Swaps in a minibinder against a Bradyrhizobium papain fold toxin

The target was papain fold toxin 1 (glutamine deamidase) of a Bradyrhizobium polymorphic toxin system.

Target sequence: MPLFEVADWTSGTFCVPTALATVTGKKISEVMEAINKQAALLGMKPFTQFEGIPTECWLKTLPSLGVSDRADTGHQGLTIEELFQRSCSPHPMLVLTSHKEMGAGHVFAAHGDQVVDTYTGGKVINFSQVPDDMKGFKVVAEIF

Starting binder: MRRYSKEERKRALEEFYEEYGDDAEELLEKNNIDPEDIVPIMILLAYDKKGKPNPKFKSFREFQ

Computed backbone of the complex, before any changes:
Amino acid sequence: MPLFEVADWTSGTFCVPTALATVTGKKISEVMEAINKQAALLGMKPFTQFEGIPTECWLKTLPSLGVSDRADTGHQGLTIEELFQRSCSPHPMLVLTSHKEMGAGHVFAAHGDQVVDTYTGGKVINFSQVPDDMKGFKVVAEIF
Amino acid sequence: MRRYSKEERKRALEEFYEEYGDDAEELLEKNNIDPEDIVPIMILLAYDKKGKPNPKFKSFREFQ
Repeated sequence: MPLFEVADWTSGTFCVPTALATVTGKKISEVMEAINKQAALLGMKPFTQFEGIPTECWLKTLPSLGVSDRADTGHQGLTIEELFQRSCSPHPMLVLTSHKEMGAGHVFAAHGDQVVDTYTGGKVINFSQVPDDMKGFKVVAEIF
Repeated sequence: MRRYSKEERKRALEEFYEEYGDDAEELLEKNNIDPEDIVPIMILLAYDKKGKPNPKFKSFREFQ
């Protein structure tokens, strides 16, 4: 399955709904509905696509979106550029990264040389390099 | 993803040590994980060693 262009992507959309939409082929609105169903089960108030979503919430949403929900930590600690140099993913995956100083995570979608992220505006592009503000993030896991 | 405060990161690390007990330090060393880095800690709580979802994984809100 390819990565899907995110048809209802708008400026300011955060990384989680962007990545989940492209690997599933769902609209951002459908992804947010699933996230907010999970949020309610966890006792959280609803989120918009324009804010950070707790990691425990969106991880628990993956099965309802049809993601197999398996994690591979074998590339942990690599930069994003190093990941693309070493890995030719045969299937779409979520790439979870971390910036330890910020206490922040970032997730994007990858398939082979292709990437979809907030910096691509929800469009499928061939990877060349990350923006400077993403160079501090290190790979944590690939989820598929 | 939202940012996590220093206090939230400390609590996640405490939960990690409670979950893994004697194995916790080995897991951090083997995986070259900085204990201040919450994201890999959360992944080790959310998934088992085979990469499958951990059925014991709870929301951080229960522990915050």

Binding was never measured; every structure and outcome here was predicted by computer.

The first variant combined R9S, V39F, I43K and R61Q. Predicted affinity fell steeply, and no reliable pose emerged. On the binder's third helix, V39 and I43 had rested against target L96 and V140. Bulk or charge may have disrupted that nonpolar patch, though no swap was tested alone.

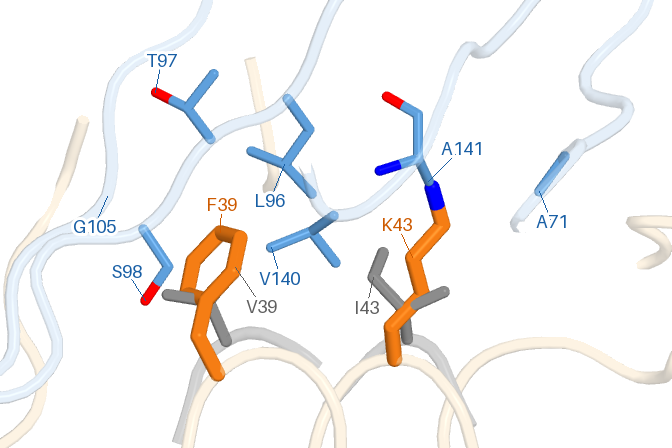
V39F and I43K overlaid on the earlier pose near target L96, S98 and V140, with old side chains gray, new ones orange and target residues blue. Throughout, dashed lines are the polar contacts of just the one model drawn; only those that persist from model to model count as bonds in the text.

With M1L, P40I, Y47V and S59L, the modelled binder held the target much less firmly and had no dependable placement. Binder M1 had lain against target W58, L96, G105 and H106, and P40 against V140. Loop residue Y47 had spanned target L59 and D69 to A71, a reach valine probably lacked.

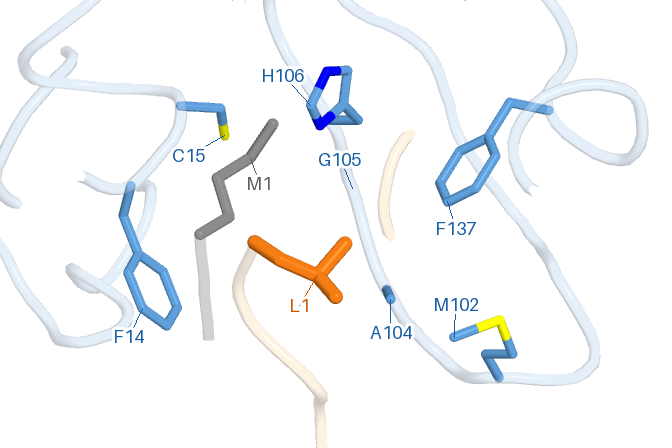
M1L overlaid on the earlier pose near target G105, H106 and F137.

Versus the starting design, still the template, the M1Q, D34Q, G51Q and R61I variant was predicted to be much the weaker binder. Its pose was uncertain. Glutamine could not keep binder D34's salt bridge to target K100, and may have constrained the loop where G51 bonded to the backbone of target A71.

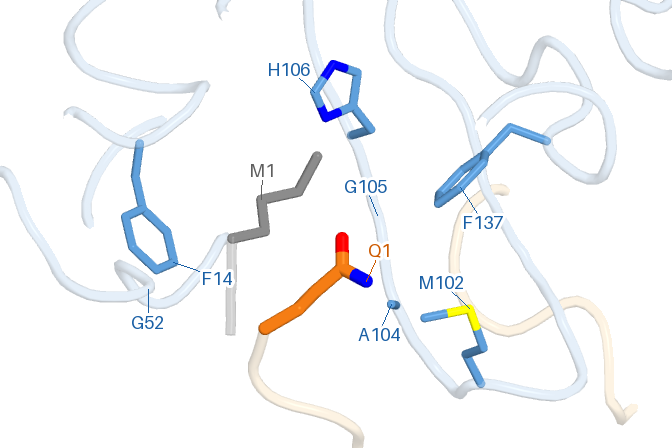
M1Q overlaid on the earlier pose near target G105, H106 and F137.

Computed binding with P40D alone worsened sharply, leaving no trustworthy pose. The proline, in the third helix, had packed against target V140. A carboxylate was probably a poor partner for that nonpolar side chain.

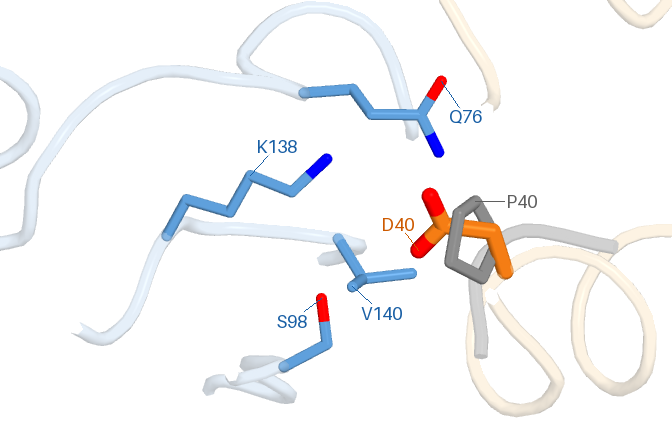
P40D with target Q76, S98 and V140.

The K58E variant was set against the template, and its predicted binding was superior. The loop lysine had made no lasting contact, whereas glutamate grazed target K60, perhaps relieving repulsion between positive charges. Binder M1 also left target W58, L96 and G105 for F137 and a backbone hydrogen bond to H106, while binder R2 bonded to the G105 backbone. This variant became the template.

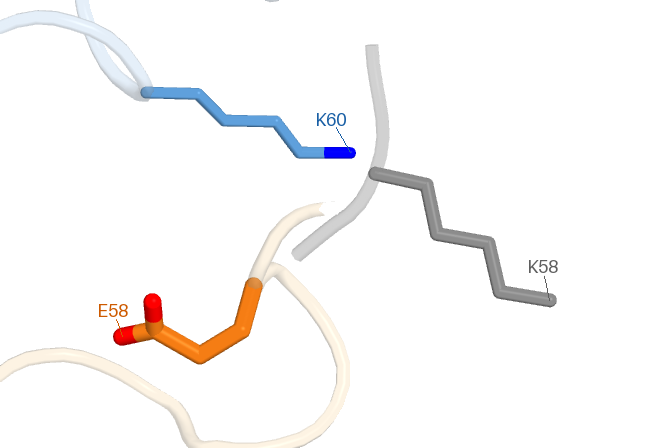
K58E beside target K60, with the old binder overlaid on the new pose.

With Y20F, predicted affinity dropped heavily and the pose became unreliable. Y20, in the binder's first helix, had no persistent contact with the target, so the interface did not explain the cost of removing its hydroxyl.

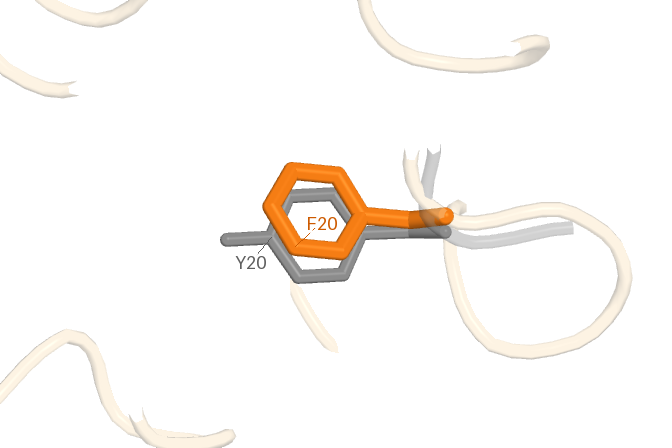
Y20F overlaid on the earlier pose, with no target residue close enough to draw.

With D37L, A46F, Y47F and E58K, the binder was expected to grip far less firmly, and could not be placed with confidence. Leucine could not reproduce binder D37's hydrogen bond to target S98, phenylalanine added bulk where A46 had brushed target L59, and E58K undid the earlier swap. Any of these might have contributed.

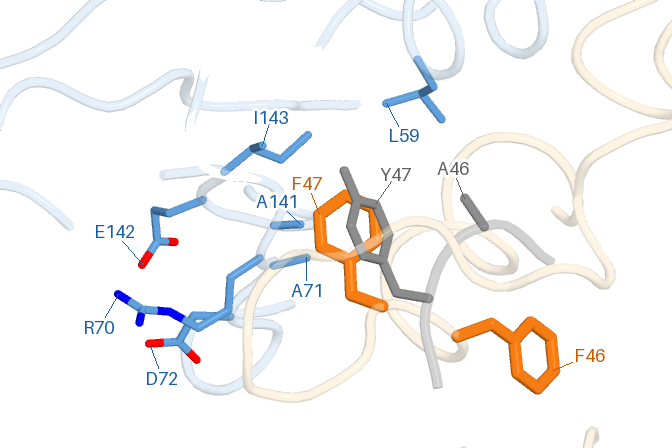
Y47F and A46F overlaid on the earlier pose near target L59, R70 and A71.

Versus the template, the D37E variant was computed to bind far more weakly, with no convincing pose. Glutamate kept the charge but added a carbon, suggesting that this loop position needed aspartate's shorter reach to bond with target S98.

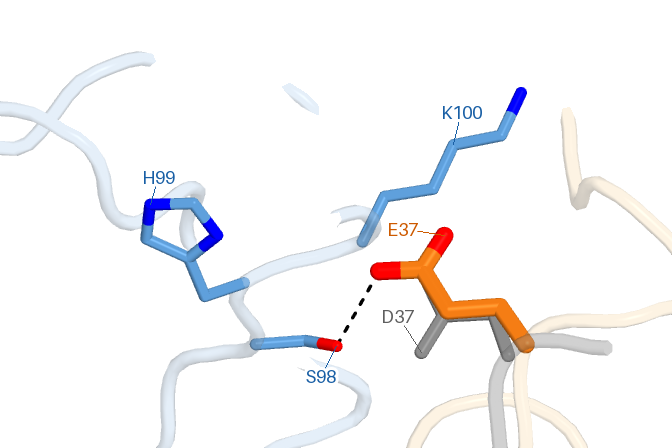
D37E with target S98, H99 and K100.

Predicted binding with A12I, K50E, E58Y and E62K improved greatly. Binder Y58 packed against target K60 and P63, where glutamate had only skimmed K60; the ring plausibly suited the proline and the lysine's hydrocarbon stem. Binder E50 made a backbone hydrogen bond to target R70, while positions 12 and 62 stayed without steady contacts. Credit could not be divided, and all four swaps entered the template.

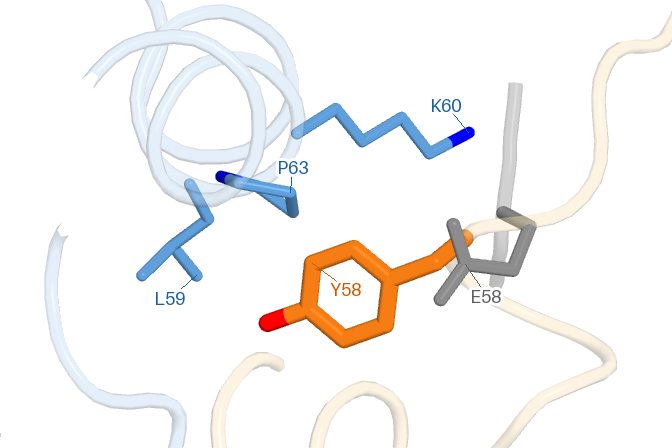
E58Y with target L59, K60 and P63.

Set against this new template, the D34S, P40A, Y47F and R61F variant was far inferior in predicted binding. The pose shifted. Binder S34 retained little of the contact with target K100, F47 left target R70 for L59, L96 and I143, and F61 bonded to the T55 backbone. Binder M1 lost target H106 and F137. The new contacts apparently did not compensate.

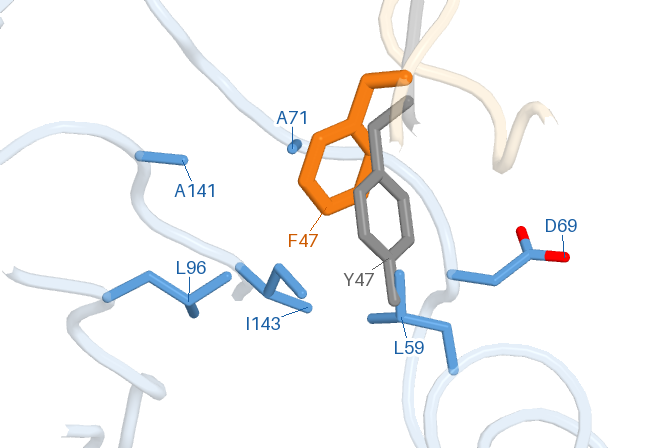
Y47F near target L59, A71, L96 and I143, with the old binder overlaid on the new pose.

With R2Y, predicted affinity stayed about where it was. Like arginine, tyrosine lay along target G52, I53 and P54 and bonded to G105 through the backbone, suggesting that charge was dispensable here. Binder M1's hydrogen bond to target H106 disappeared without evident net cost. The template kept R2.

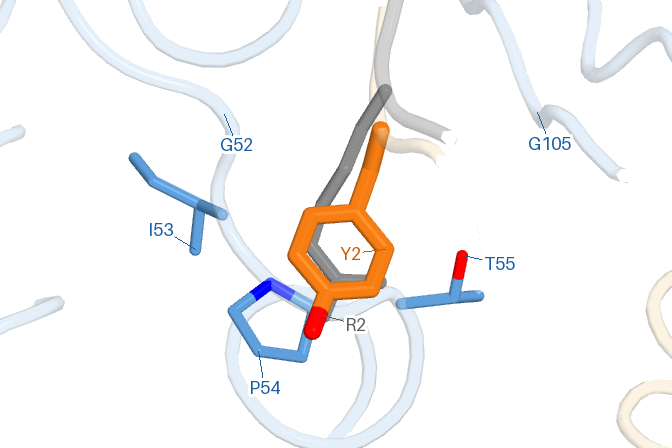
R2Y with target G52, I53, P54 and G105.

With R61Y, the modelled binder held on much less firmly. The arginine, in the binder's closing loop, had only brushed target L41, whereas tyrosine made a backbone hydrogen bond with target T55, as F61 had. An aromatic residue may have rearranged this loop unfavorably, but the contacts alone did not explain the loss.

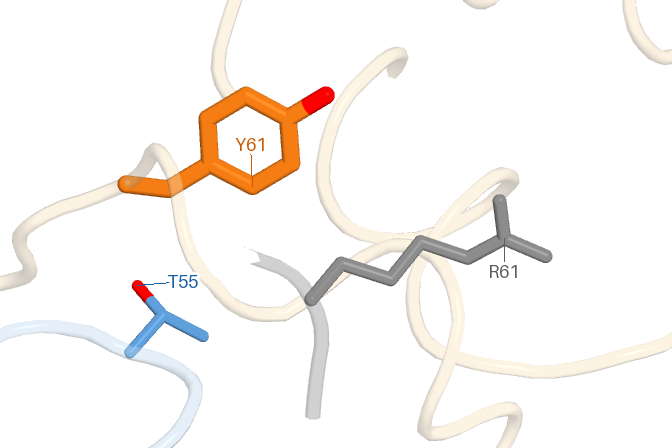
R61Y beside target T55, with the old binder overlaid on the new pose.

Versus the template, the D37K variant was predicted to be the weaker binder by far, and its placement was doubtful. Aspartate had bonded to target S98 and rested against K100. Lysine was longer and positively charged, so it probably both missed the serine and repelled K100.

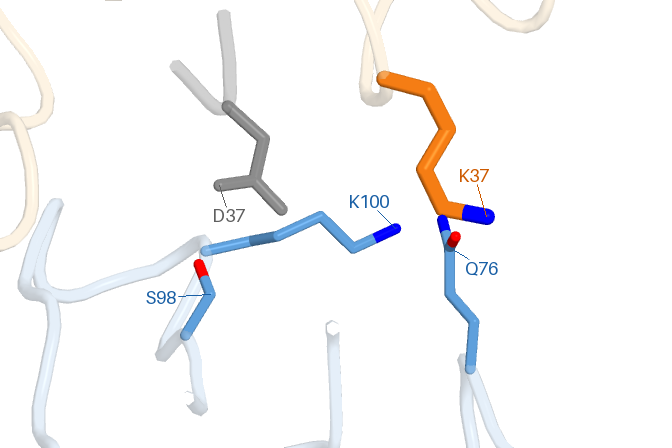
D37K overlaid on the earlier pose near target Q76, S98 and K100.

Computed binding with M1L, I43V, Y47F and Y58H worsened. Binder L1 kept target A104, H106 and F137 but lost M102. The smaller V43 no longer reached target L96, F47 traded target R70 for I143, and H58 only grazed target L59, K60 and P63. Thinner packing at several sites was a plausible cause.

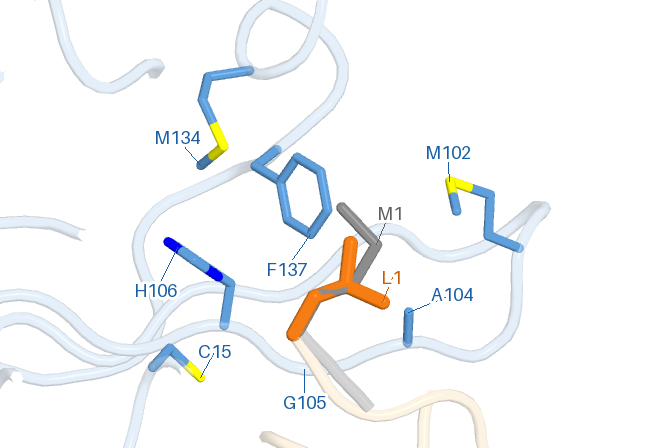
M1L with target M102, A104, H106 and F137.

The R2K, P40G, M42E and F63K variant was set against the template, and its expected binding was markedly inferior. Binder K2 lost target G52, and G40 hardly reached target V140. E42, in the third helix, kept target T55 but lost E56, perhaps through repulsion, while K63 gave up phenylalanine's packing on target L42. Their separate effects were unresolved.

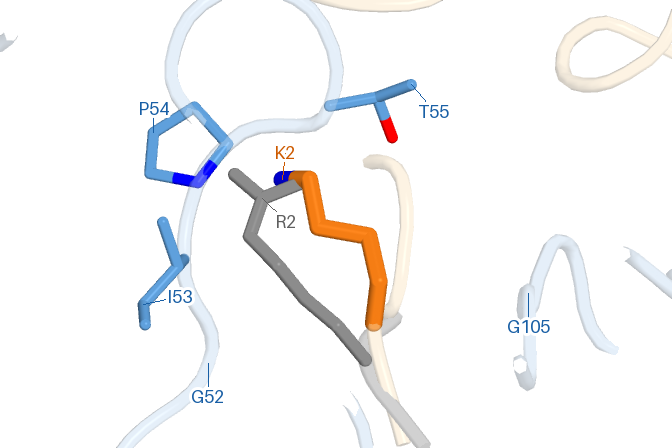
R2K with target G52, I53, P54 and G105.

With E8M, in the first helix, predicted affinity fell a long way, although methionine packed against target P54, which glutamate had only skimmed. Binder K52 came near the similarly charged target R70, which may have hurt. Binder M1 lost its bond to target H106, but R2Y had tolerated that, so the cause remained unclear.

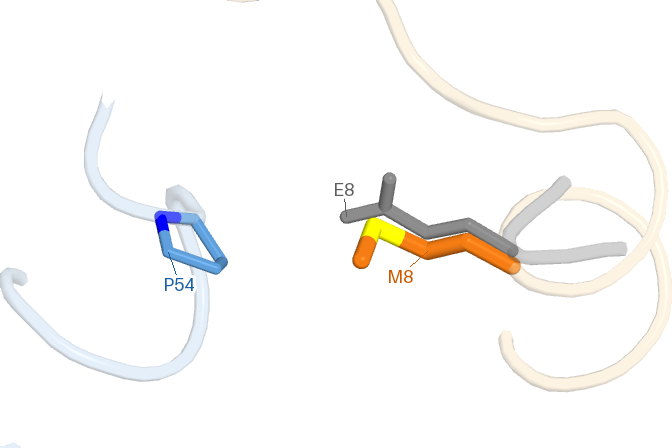
E8M beside target P54.

With Y4H, A46M, G51K and F60L, the binder's predicted hold was much looser. H4 kept tyrosine's contacts with target G103 and A104, M46 reached target L59 and K60, and L60 met target P63 and D69. However, the pose shifted and K51 lost glycine's backbone bond to target A71. Binder E50 and P53 also parted from target R70 and D69, suggesting that this loop had been displaced.

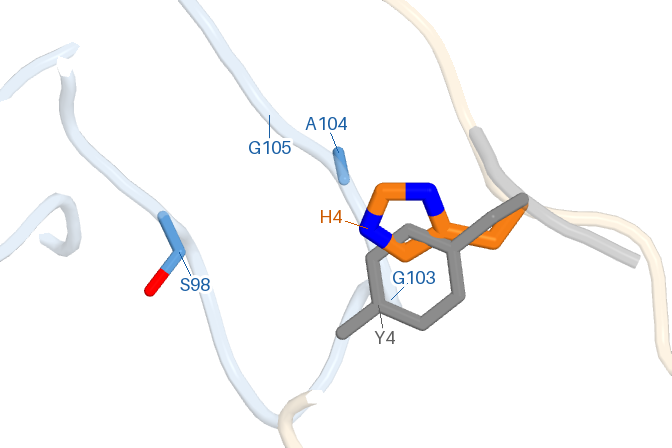
Y4H with target S98, G103, A104 and G105.

The best design overall carried A12I, K50E, K58Y and E62K relative to the start. It was predicted to bind far better, with a confidently modelled interface.

Final binder: MRRYSKEERKRILEEFYEEYGDDAEELLEKNNIDPEDIVPIMILLAYDKEGKPNPKFYSFRKFQ

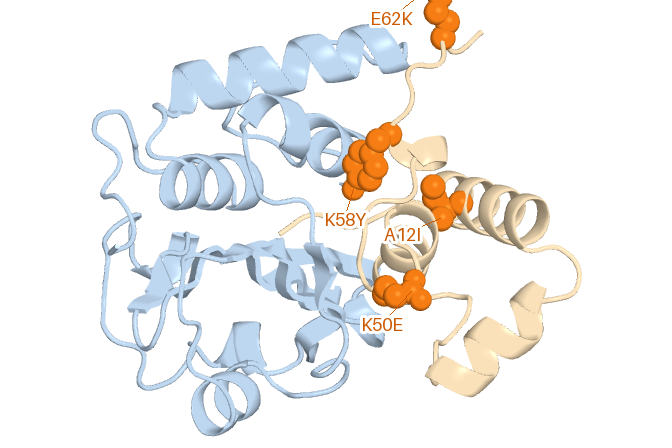
The final complex, with the target pale blue, the binder pale orange and side chains that differ from the start as orange spheres.

The predictions favored nonpolar binder residues V39, P40 and I43 over the target patch around L96 and V140, and a short acidic D37 beside target S98 and K100. Binder M1, position 2 and Y4 lay along target G103 to H106 through backbone bonds, with arginine or tyrosine acceptable at position 2. Binder Y47, E50 and G51 met target R70 and A71, while F57 and Y58 together covered target K60 and P63. Support for E50 and Y58 came from combined swaps.

The predictions disfavored longer side chains at binder position 37, aspartate at 40 and lysine at 58, as well as the single swaps E8M, Y20F and R61Y. Extra contacts alone did not ensure better predicted binding, particularly when the pose moved.